# Mutating a nanobody against a Rieske domain-containing protein

The target is a Rieske domain-containing protein from Pajaroellobacter abortibovis.

Target sequence: MDLNQPLNHQTTLSTPLTPIARIPLHHLQEKVLTHVPPPSDIVITLIQGVPYAIADRCAHAGARLSEGTLLQTHVRCPQHGYLFDIKTGKLITPKGLCEDQLSYPTSVEKEEVVIWNPLPAIVSP

Starting nanobody, numbered sequentially rather than by an antibody scheme: EVQLVESGGGLVQAGESLRLSCAASGSTSSIGMWGWYRQPPGKQREGVAAIFNNGRILYAESVKGRFAISKANAKNTVYLQMNSLRPEDTAVYYCKVASAYDEYWGQGTQVTVSS

In silico complex, binder last:
Amino acid sequence: MDLNQPLNHQTTLSTPLTPIARIPLHHLQEKVLTHVPPPSDIVITLIQGVPYAIADRCAHAGARLSEGTLLQTHVRCPQHGYLFDIKTGKLITPKGLCEDQLSYPTSVEKEEVVIWNPLPAIVSP
Amino acid sequence: EVQLVESGGGLVQAGESLRLSCAASGSTSSIGMWGWYRQPPGKQREGVAAIFNNGRILYAESVKGRFAISKANAKNTVYLQMNSLRPEDTAVYYCKVASAYDEYWGQGTQVTVSS
């Protein structure tokens, strides 16, 4: 596996889980959408102190979710109002009209948020 | 600087269950990811399950619905409950822990599932 391959929508089970970005935890605020720019190009926020990250480009038409609104735990796309769950990337409404957003696992290490390469749509319990 | 001790492997028949344990010691405060990998006979090591320190859990598609990962927060121990075992689950199972900077692997524990 070439370690320099893009880590976007095609994570396989044989691909190692690897860190793709680190940001200071103090850079984030509760329920504030923060854009982590390319090459990662993700939107991240804190929900009850826990960081959650999904792809920033809306799966429908490519608008930036970081420029939208957070309604509880759902991010509303600013262009067409599609709602995605910030915790999972799942399209909430309208159902079935586009792909889910790619969701990125996160961890907190010594006051940094670490963002890990995404995995394919593996169902959490 | 982190030591991992896996246990719980063995020989079982198809349809049975096993629980693997992985106890970590040493400098564990910076670990963000706890995972299980396996190496089937003659194949490369593959990911099985992971749990992150924010509680997010991931599973390989082949084990979804049959395996469950969990972590005892106070004990630095991660578990893999393996239900409905199949012969293709036969492998050496490895515990892995990682931070943004370092990763550590256990010695492996053999799981053999006979038909």
């Amino acid at each position: 596996m070439d370690l320099n391959q893009p880590l976007n929508h095609q994570t396989t089970l044989s691909t190692p889980l690897t860190p793709i970005a680190r940001i200071p935890l103090h850079h984030l605020q509760e329920k504030v959408l923060t854009h982590v720019p390319p090459p990662s190009d993700i939107v991240i926020t804190l929900i009850q102190g826990v960081p959650y990250a999904i792809a920033d480009r809306c799966a429908h038409a490519g608008a930036r979710l970081s420029e939208g609104t957070l309604l509880q735990t759902h991010v509303r796309c600013p262009q067409h109002g599609y709602l995605f769950d910030i915790k999972t990337g799942k399209l909430i409404t309208p159902k079935g009209l586009c792909e889910d957003q790619l969701s990125y696992p996160t961890s907190v290490e010594k006051e940094e948020v670490v963002i890990w390469n995404p995995l394919p749509a593996i169902v959490s319990p | 600087e982190v030591q991992l001790v896996e246990s719980g492997g063995g020989l079982v028949q198809a349809g049975e269950s096993l629980r693997l344990s992985c106890a970590a010691s040493g400098s564990t405060s910076s670990i963000g990811m706890w995972g299980w990998y396996r190496q089937p006979p003659g194949k490369q090591r593959e990911g099985v399950a992971a749990i992150f320190n924010n509680g997010r859990i991931l599973y390989a598609e082949s084990v979804k619905g049959r395996f469950a990962i969990s972590k005892a927060n106070a004990k630095n121990t991660v578990y893999l409950q393996m239900n409905s075992l199949r012969p293709e689950d036969t492998a050496v199972y490895y515990c892995k822990v990682a931070s943004a900077y370092d990763e550590y692997w256990g010695q492996g524990t053999q799981v053999t599932v006979s038909s």

All the structures and binding changes here are computed predictions, not laboratory measurements.

## 1. G32A

The G32A variant, modelled in complex with the target, is seemingly a stronger binder than the starting design. In CDR1, G32 only grazes target S107 and E109, whereas alanine rests against E109. The pose shifts too: binder Y37 and A50 reach target L17, and Y37 hydrogen-bonds to the backbone of target P16, while binder N53 and N54 lose some contacts. The gain could come from the new methyl group or from this resettling. G32A becomes the template, the design that the next mutations build on.

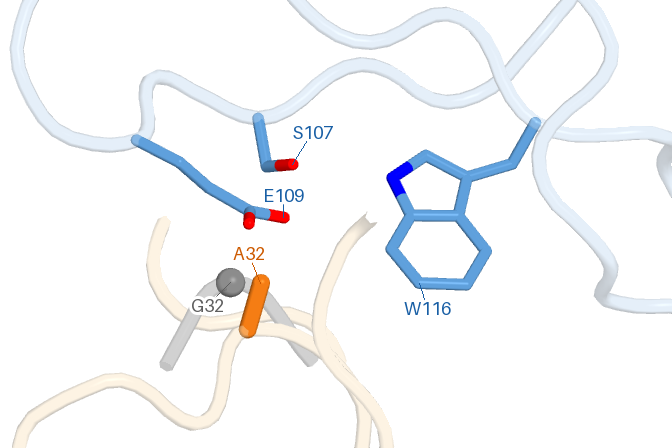
G32A beside target S107, E109 and W116, with the old side chain in gray, the new one in orange and target residues in blue. In every panel, a dashed line is a polar contact in that particular model; only those that persist from model to model count as bonds in the text.

## 2. A50S and F52E

With A50S and F52E on the binder, predicted binding is far down against the template. Both original CDR2 residues touch target L17, and F52 also lies against target P105 and W116. The variant has no reliable pose. A charged glutamate probably suits this greasy patch poorly, but its effect cannot be separated from the serine's. Neither mutation is kept.

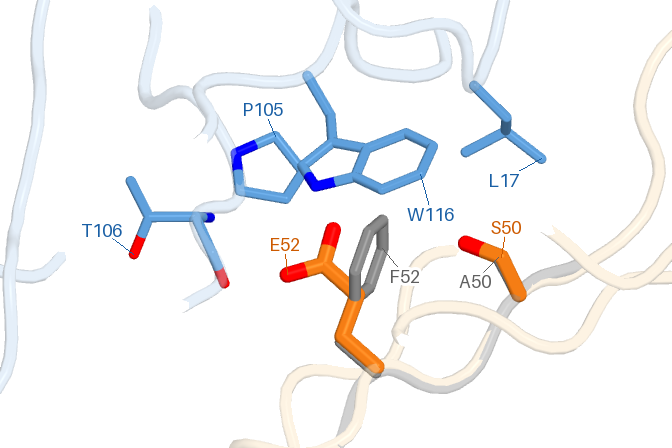
A50S and F52E laid onto the earlier design's pose, with target L17, P105, T106 and W116.

## 3. A100S

For A100S, the affinity prediction comes back lower. In CDR3, A100 contacts target R22 and V114, and its backbone hydrogen-bonds to target R22 and E109. Serine keeps all this, touches target P19, and adds side-chain hydrogen bonds to R22 and E109. These contacts do not explain the loss, so extra hydrogen bonds are no guarantee of improvement. The template stays as it is.

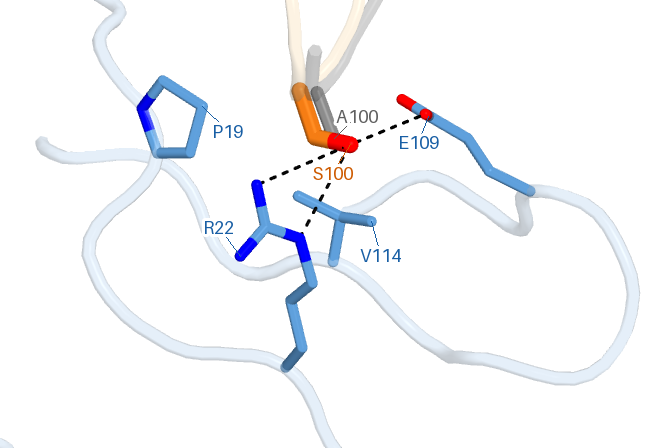
A100S with target P19, R22, E109 and V114.

## 4. S99T and Y101R

Modelled with the target, the design carrying S99T and Y101R looks like a much weaker binder. In the template's CDR3, S99 makes only glancing contact, while Y101 leans on target R22 and hydrogen-bonds to target E112. The variant cannot be placed with confidence. An arginine beside R22 could cause charge repulsion, though the branched threonine may also disturb the loop. Both are dropped.

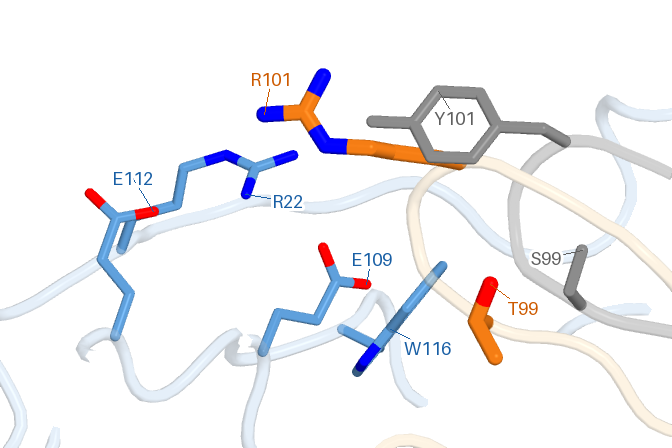
S99T and Y101R with target R22, E109, E112 and W116.

## 5. R56V

R56V on the binder sends predicted binding far below the template's. From CDR2, R56 hydrogen-bonds to target S103 and the backbone of target Y104. No dependable pose emerges with valine, whose short, nonpolar side chain could make neither bond. The position probably needs reach and a hydrogen-bond donor, and valine is not carried forward.

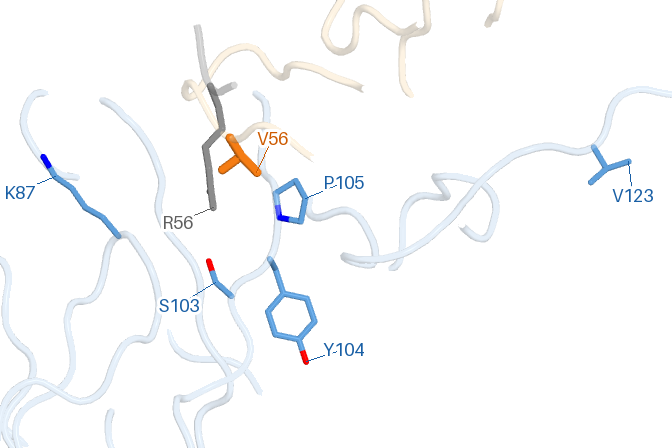
R56V with target K87, S103, Y104, P105 and V123.

## 6. F52L

For F52L, computed affinity drops sharply. The mutation removes the CDR2 ring that sits against target L17, P105 and W116, and leaves the binding pose uncertain. Leucine is still hydrophobic, so greasiness alone seems insufficient. A broad aromatic face probably fits the proline and tryptophan better. The template keeps F52.

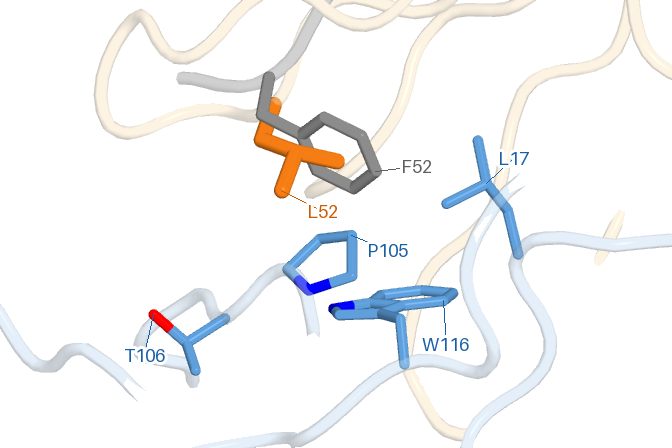
F52L with target L17, P105, T106 and W116.

## 7. N53S and R56K

The variant with N53S and R56K appears to bind more strongly in the modelled complex. In CDR2, N53 only brushes target S107, whereas serine hydrogen-bonds to the backbone of target T106. Lysine keeps arginine's bond to target S103, loses the one to the target Y104 backbone, and lies along target P105.

The pose shifts, bringing binder A32 onto target W116 and letting binder N54 bond to the backbone of target P51 and Y104. Binder M33 and Y37 give up some contacts. The smaller serine may let CDR2 settle against the target backbone, although this design alone cannot divide the credit. Both mutations join G32A in the template.

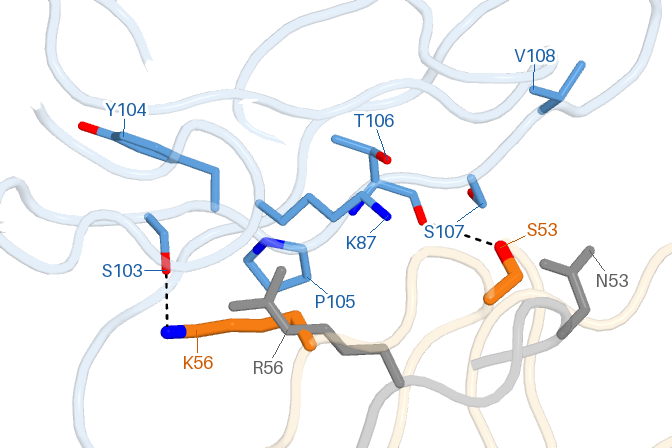
N53S and R56K with target S103, Y104, P105, T106 and S107.

## 8. A100S

With A100S on this version of the binder, predicted binding is up against the template. Here A100 touches target W116 and bonds through its backbone to target E109. Serine preserves both interactions and adds hydroxyl hydrogen bonds to target R22 and E109. The pose moves, and binder Y101 loses contact with target K110.

The same mutation fares worse in design 3, despite bonding to the same partners. The intervening CDR2 mutations may have repositioned CDR3 so that the hydroxyl is better accommodated. A100S is carried forward.

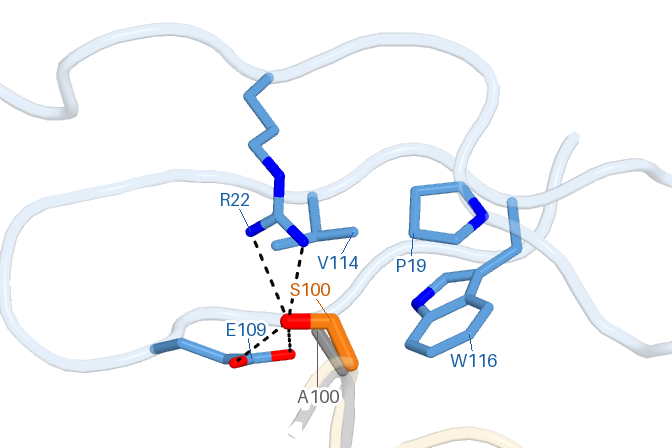
A100S with target P19, R22, E109, V114 and W116.

## 9. A32H

For A32H, the affinity prediction is far lower. The small methyl of binder A32 now tucks against target W116, and histidine yields no trustworthy pose. Since alanine also improves on glycine, a reasonable reading is that this CDR1 position has room for a methyl but not for a bulky, polar ring. A32 stays.

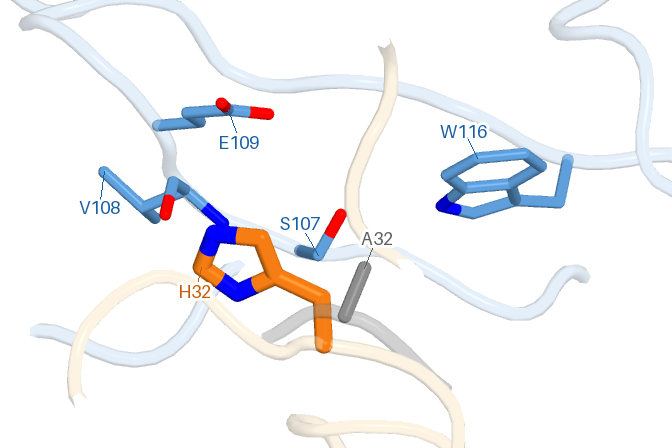
A32H with target S107, V108, E109 and W116.

## 10. S99Y

The S99Y variant, modelled on the target, is seemingly a weaker binder. Serine and tyrosine alike only skim target E109 and W116 from this CDR3 position, so the large ring finds no real partner. Binder S100 does gain contact with target V114, and nothing in the contacts accounts for the decline. The template retains S99.

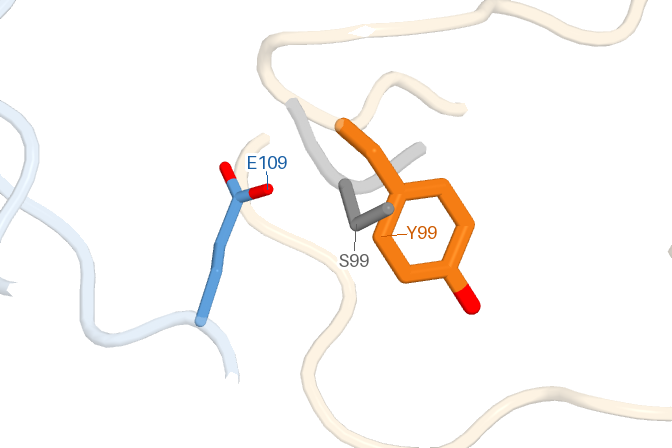
S99Y with target E109.

## 11. S53N

Putting S53N on the binder takes predicted binding far down from the template. This reversion trades serine's hydrogen bond to the target T106 backbone for contact with target S107, and the pose shifts. It isolates one of the mutations from design 7 and shows that serine matters in the current template, probably because its short side chain places a hydroxyl at a suitable distance from the backbone. S53 is kept.

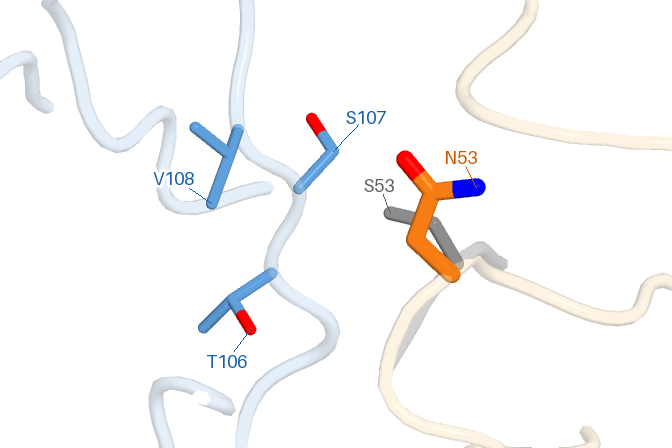
S53N with target T106, S107 and V108.

## 12. N54W and S100V

For N54W with S100V, computed affinity falls steeply. Binder N54 hydrogen-bonds to the backbone of target P51, Y104 and T106 and to the T106 side chain, while binder S100 bonds to target R22 and E109. The variant has no convincing pose. Tryptophan is probably too bulky for the asparagine's niche, and valine lacks serine's hydroxyl. Either or both could be responsible, and neither is kept.

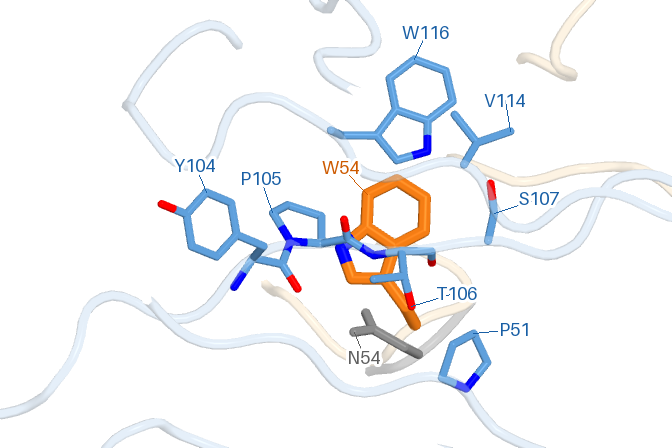
N54W laid onto the earlier design's pose, with target residues including P51, Y104, P105 and T106.

## 13. Y101G

In the modelled complex, the Y101G variant looks like a far weaker binder. By now Y101 has only marginal contact with target R22, E109 and E112, and glycine has no lasting contact at all. Yet the pose shifts, and binder N54 loses a hydrogen bond to the target T106 backbone. Tyrosine may support the shape of CDR3, or glycine may make the loop too flexible. Y101 stays.

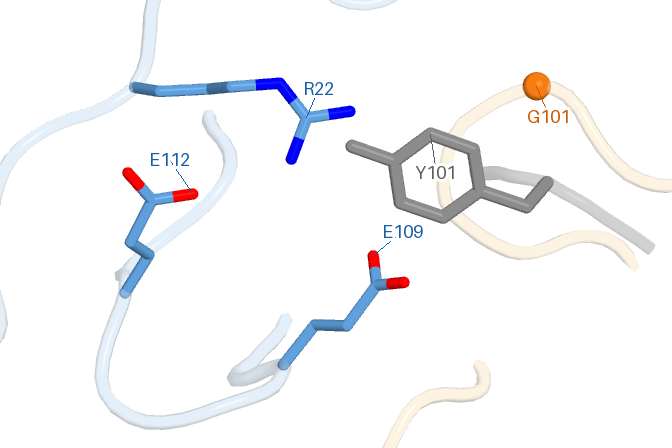
Y101G with target R22, E109 and E112.

## 14. L58F

L58F on the binder raises predicted binding above the template's. In CDR2, L58 reaches only target I122. Phenylalanine keeps that contact and extends across target P105, P118 and P120, while binder N54 gains contact with target Y52. Aromatic faces often sit well against proline rings, which plausibly explains the benefit. L58F enters the template.

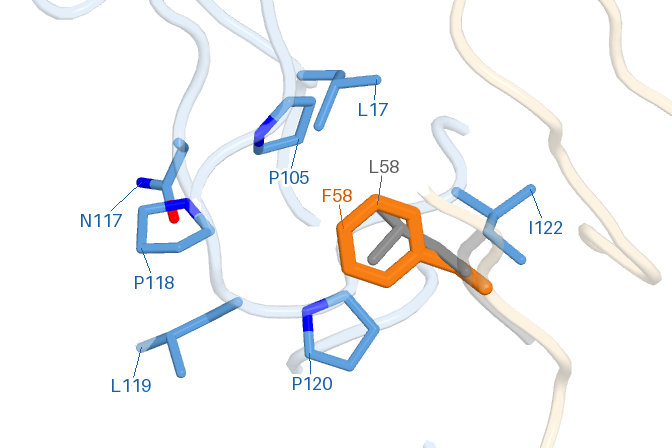
L58F with target residues including P105, P118, P120 and I122.

## 15. N54S

For N54S, the affinity prediction comes back much lower. Binder N54 nestles against target Y52, P105 and T106, bonding to the Y104 and T106 backbone and the T106 side chain. Serine holds on only to T106, through packing and bonds to its backbone. Binder K56 also loses its hydrogen bond to target S103, though they still touch. Asparagine's amide can donate and accept at separate atoms, and probably spans this site as a hydroxyl cannot. N54 is retained.

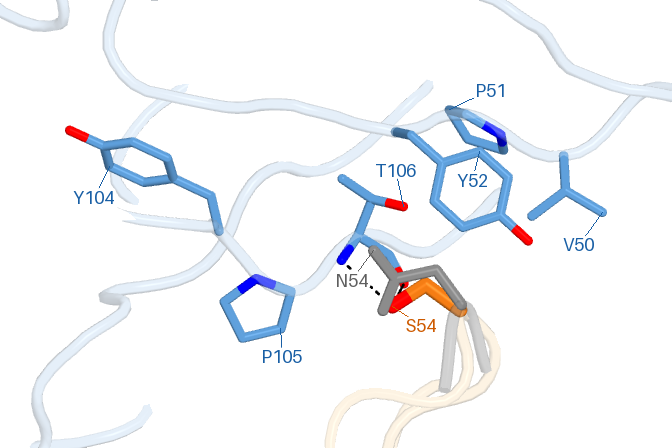
N54S with target V50, P51, Y52, Y104, P105 and T106.

## 16. F52Y

The F52Y variant, modelled with the target, is seemingly about the same as a binder. Tyrosine meets target L17, P105 and W116 just as phenylalanine does, although the pose shifts and binder A98 picks up contact with L17. Together with F52L, this suggests that the ring matters and the hydroxyl adds little. The template keeps phenylalanine.

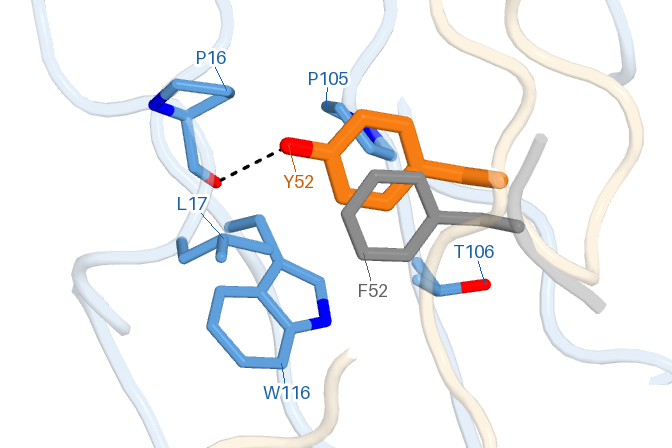
F52Y with target P16, L17, P105, T106 and W116.

## What this target wants from a binder

The best overall is design 14, carrying G32A, N53S, R56K, L58F and A100S. It is predicted to bind far better than the starting nanobody, with a confidently modelled interface.

Final sequence: EVQLVESGGGLVQAGESLRLSCAASGSTSSIAMWGWYRQPPGKQREGVAAIFSNGKIFYAESVKGRFAISKANAKNTVYLQMNSLRPEDTAVYYCKVASSYDEYWGQGTQVTVSS

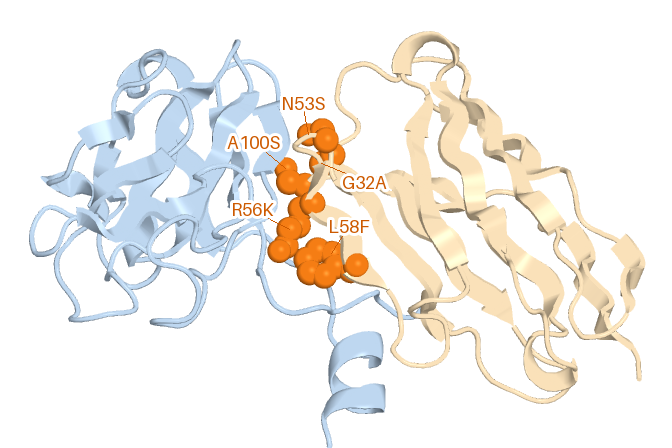
The whole final complex, with the target in pale blue, the binder in pale orange and side chains that differ from the start as orange spheres.

The predictions favor an interface carried mainly by CDR2. Its nonpolar side calls for rings: phenylalanine or tyrosine at binder position 52 against target L17, P105 and W116, and phenylalanine at 58 against the target's prolines and I122. Its polar side does best with binder S53 and N54, which bond to the target backbone around T106. Binder position 56 seems to need a long donor, lysine or arginine, to reach target S103.

Outside CDR2, the predictions favor a small alanine at binder position 32 beside target W116. Serine at 100, facing target R22 and E109, helps only in the template that already has S53 and K56. Binder Y101 is worth keeping despite its slight contact.

On the binder, the predictions argue against losing the ring at 52, returning to asparagine at 53, shortening 54, putting valine at 56, adding bulky rings at 32 or 99, and using glycine at 101.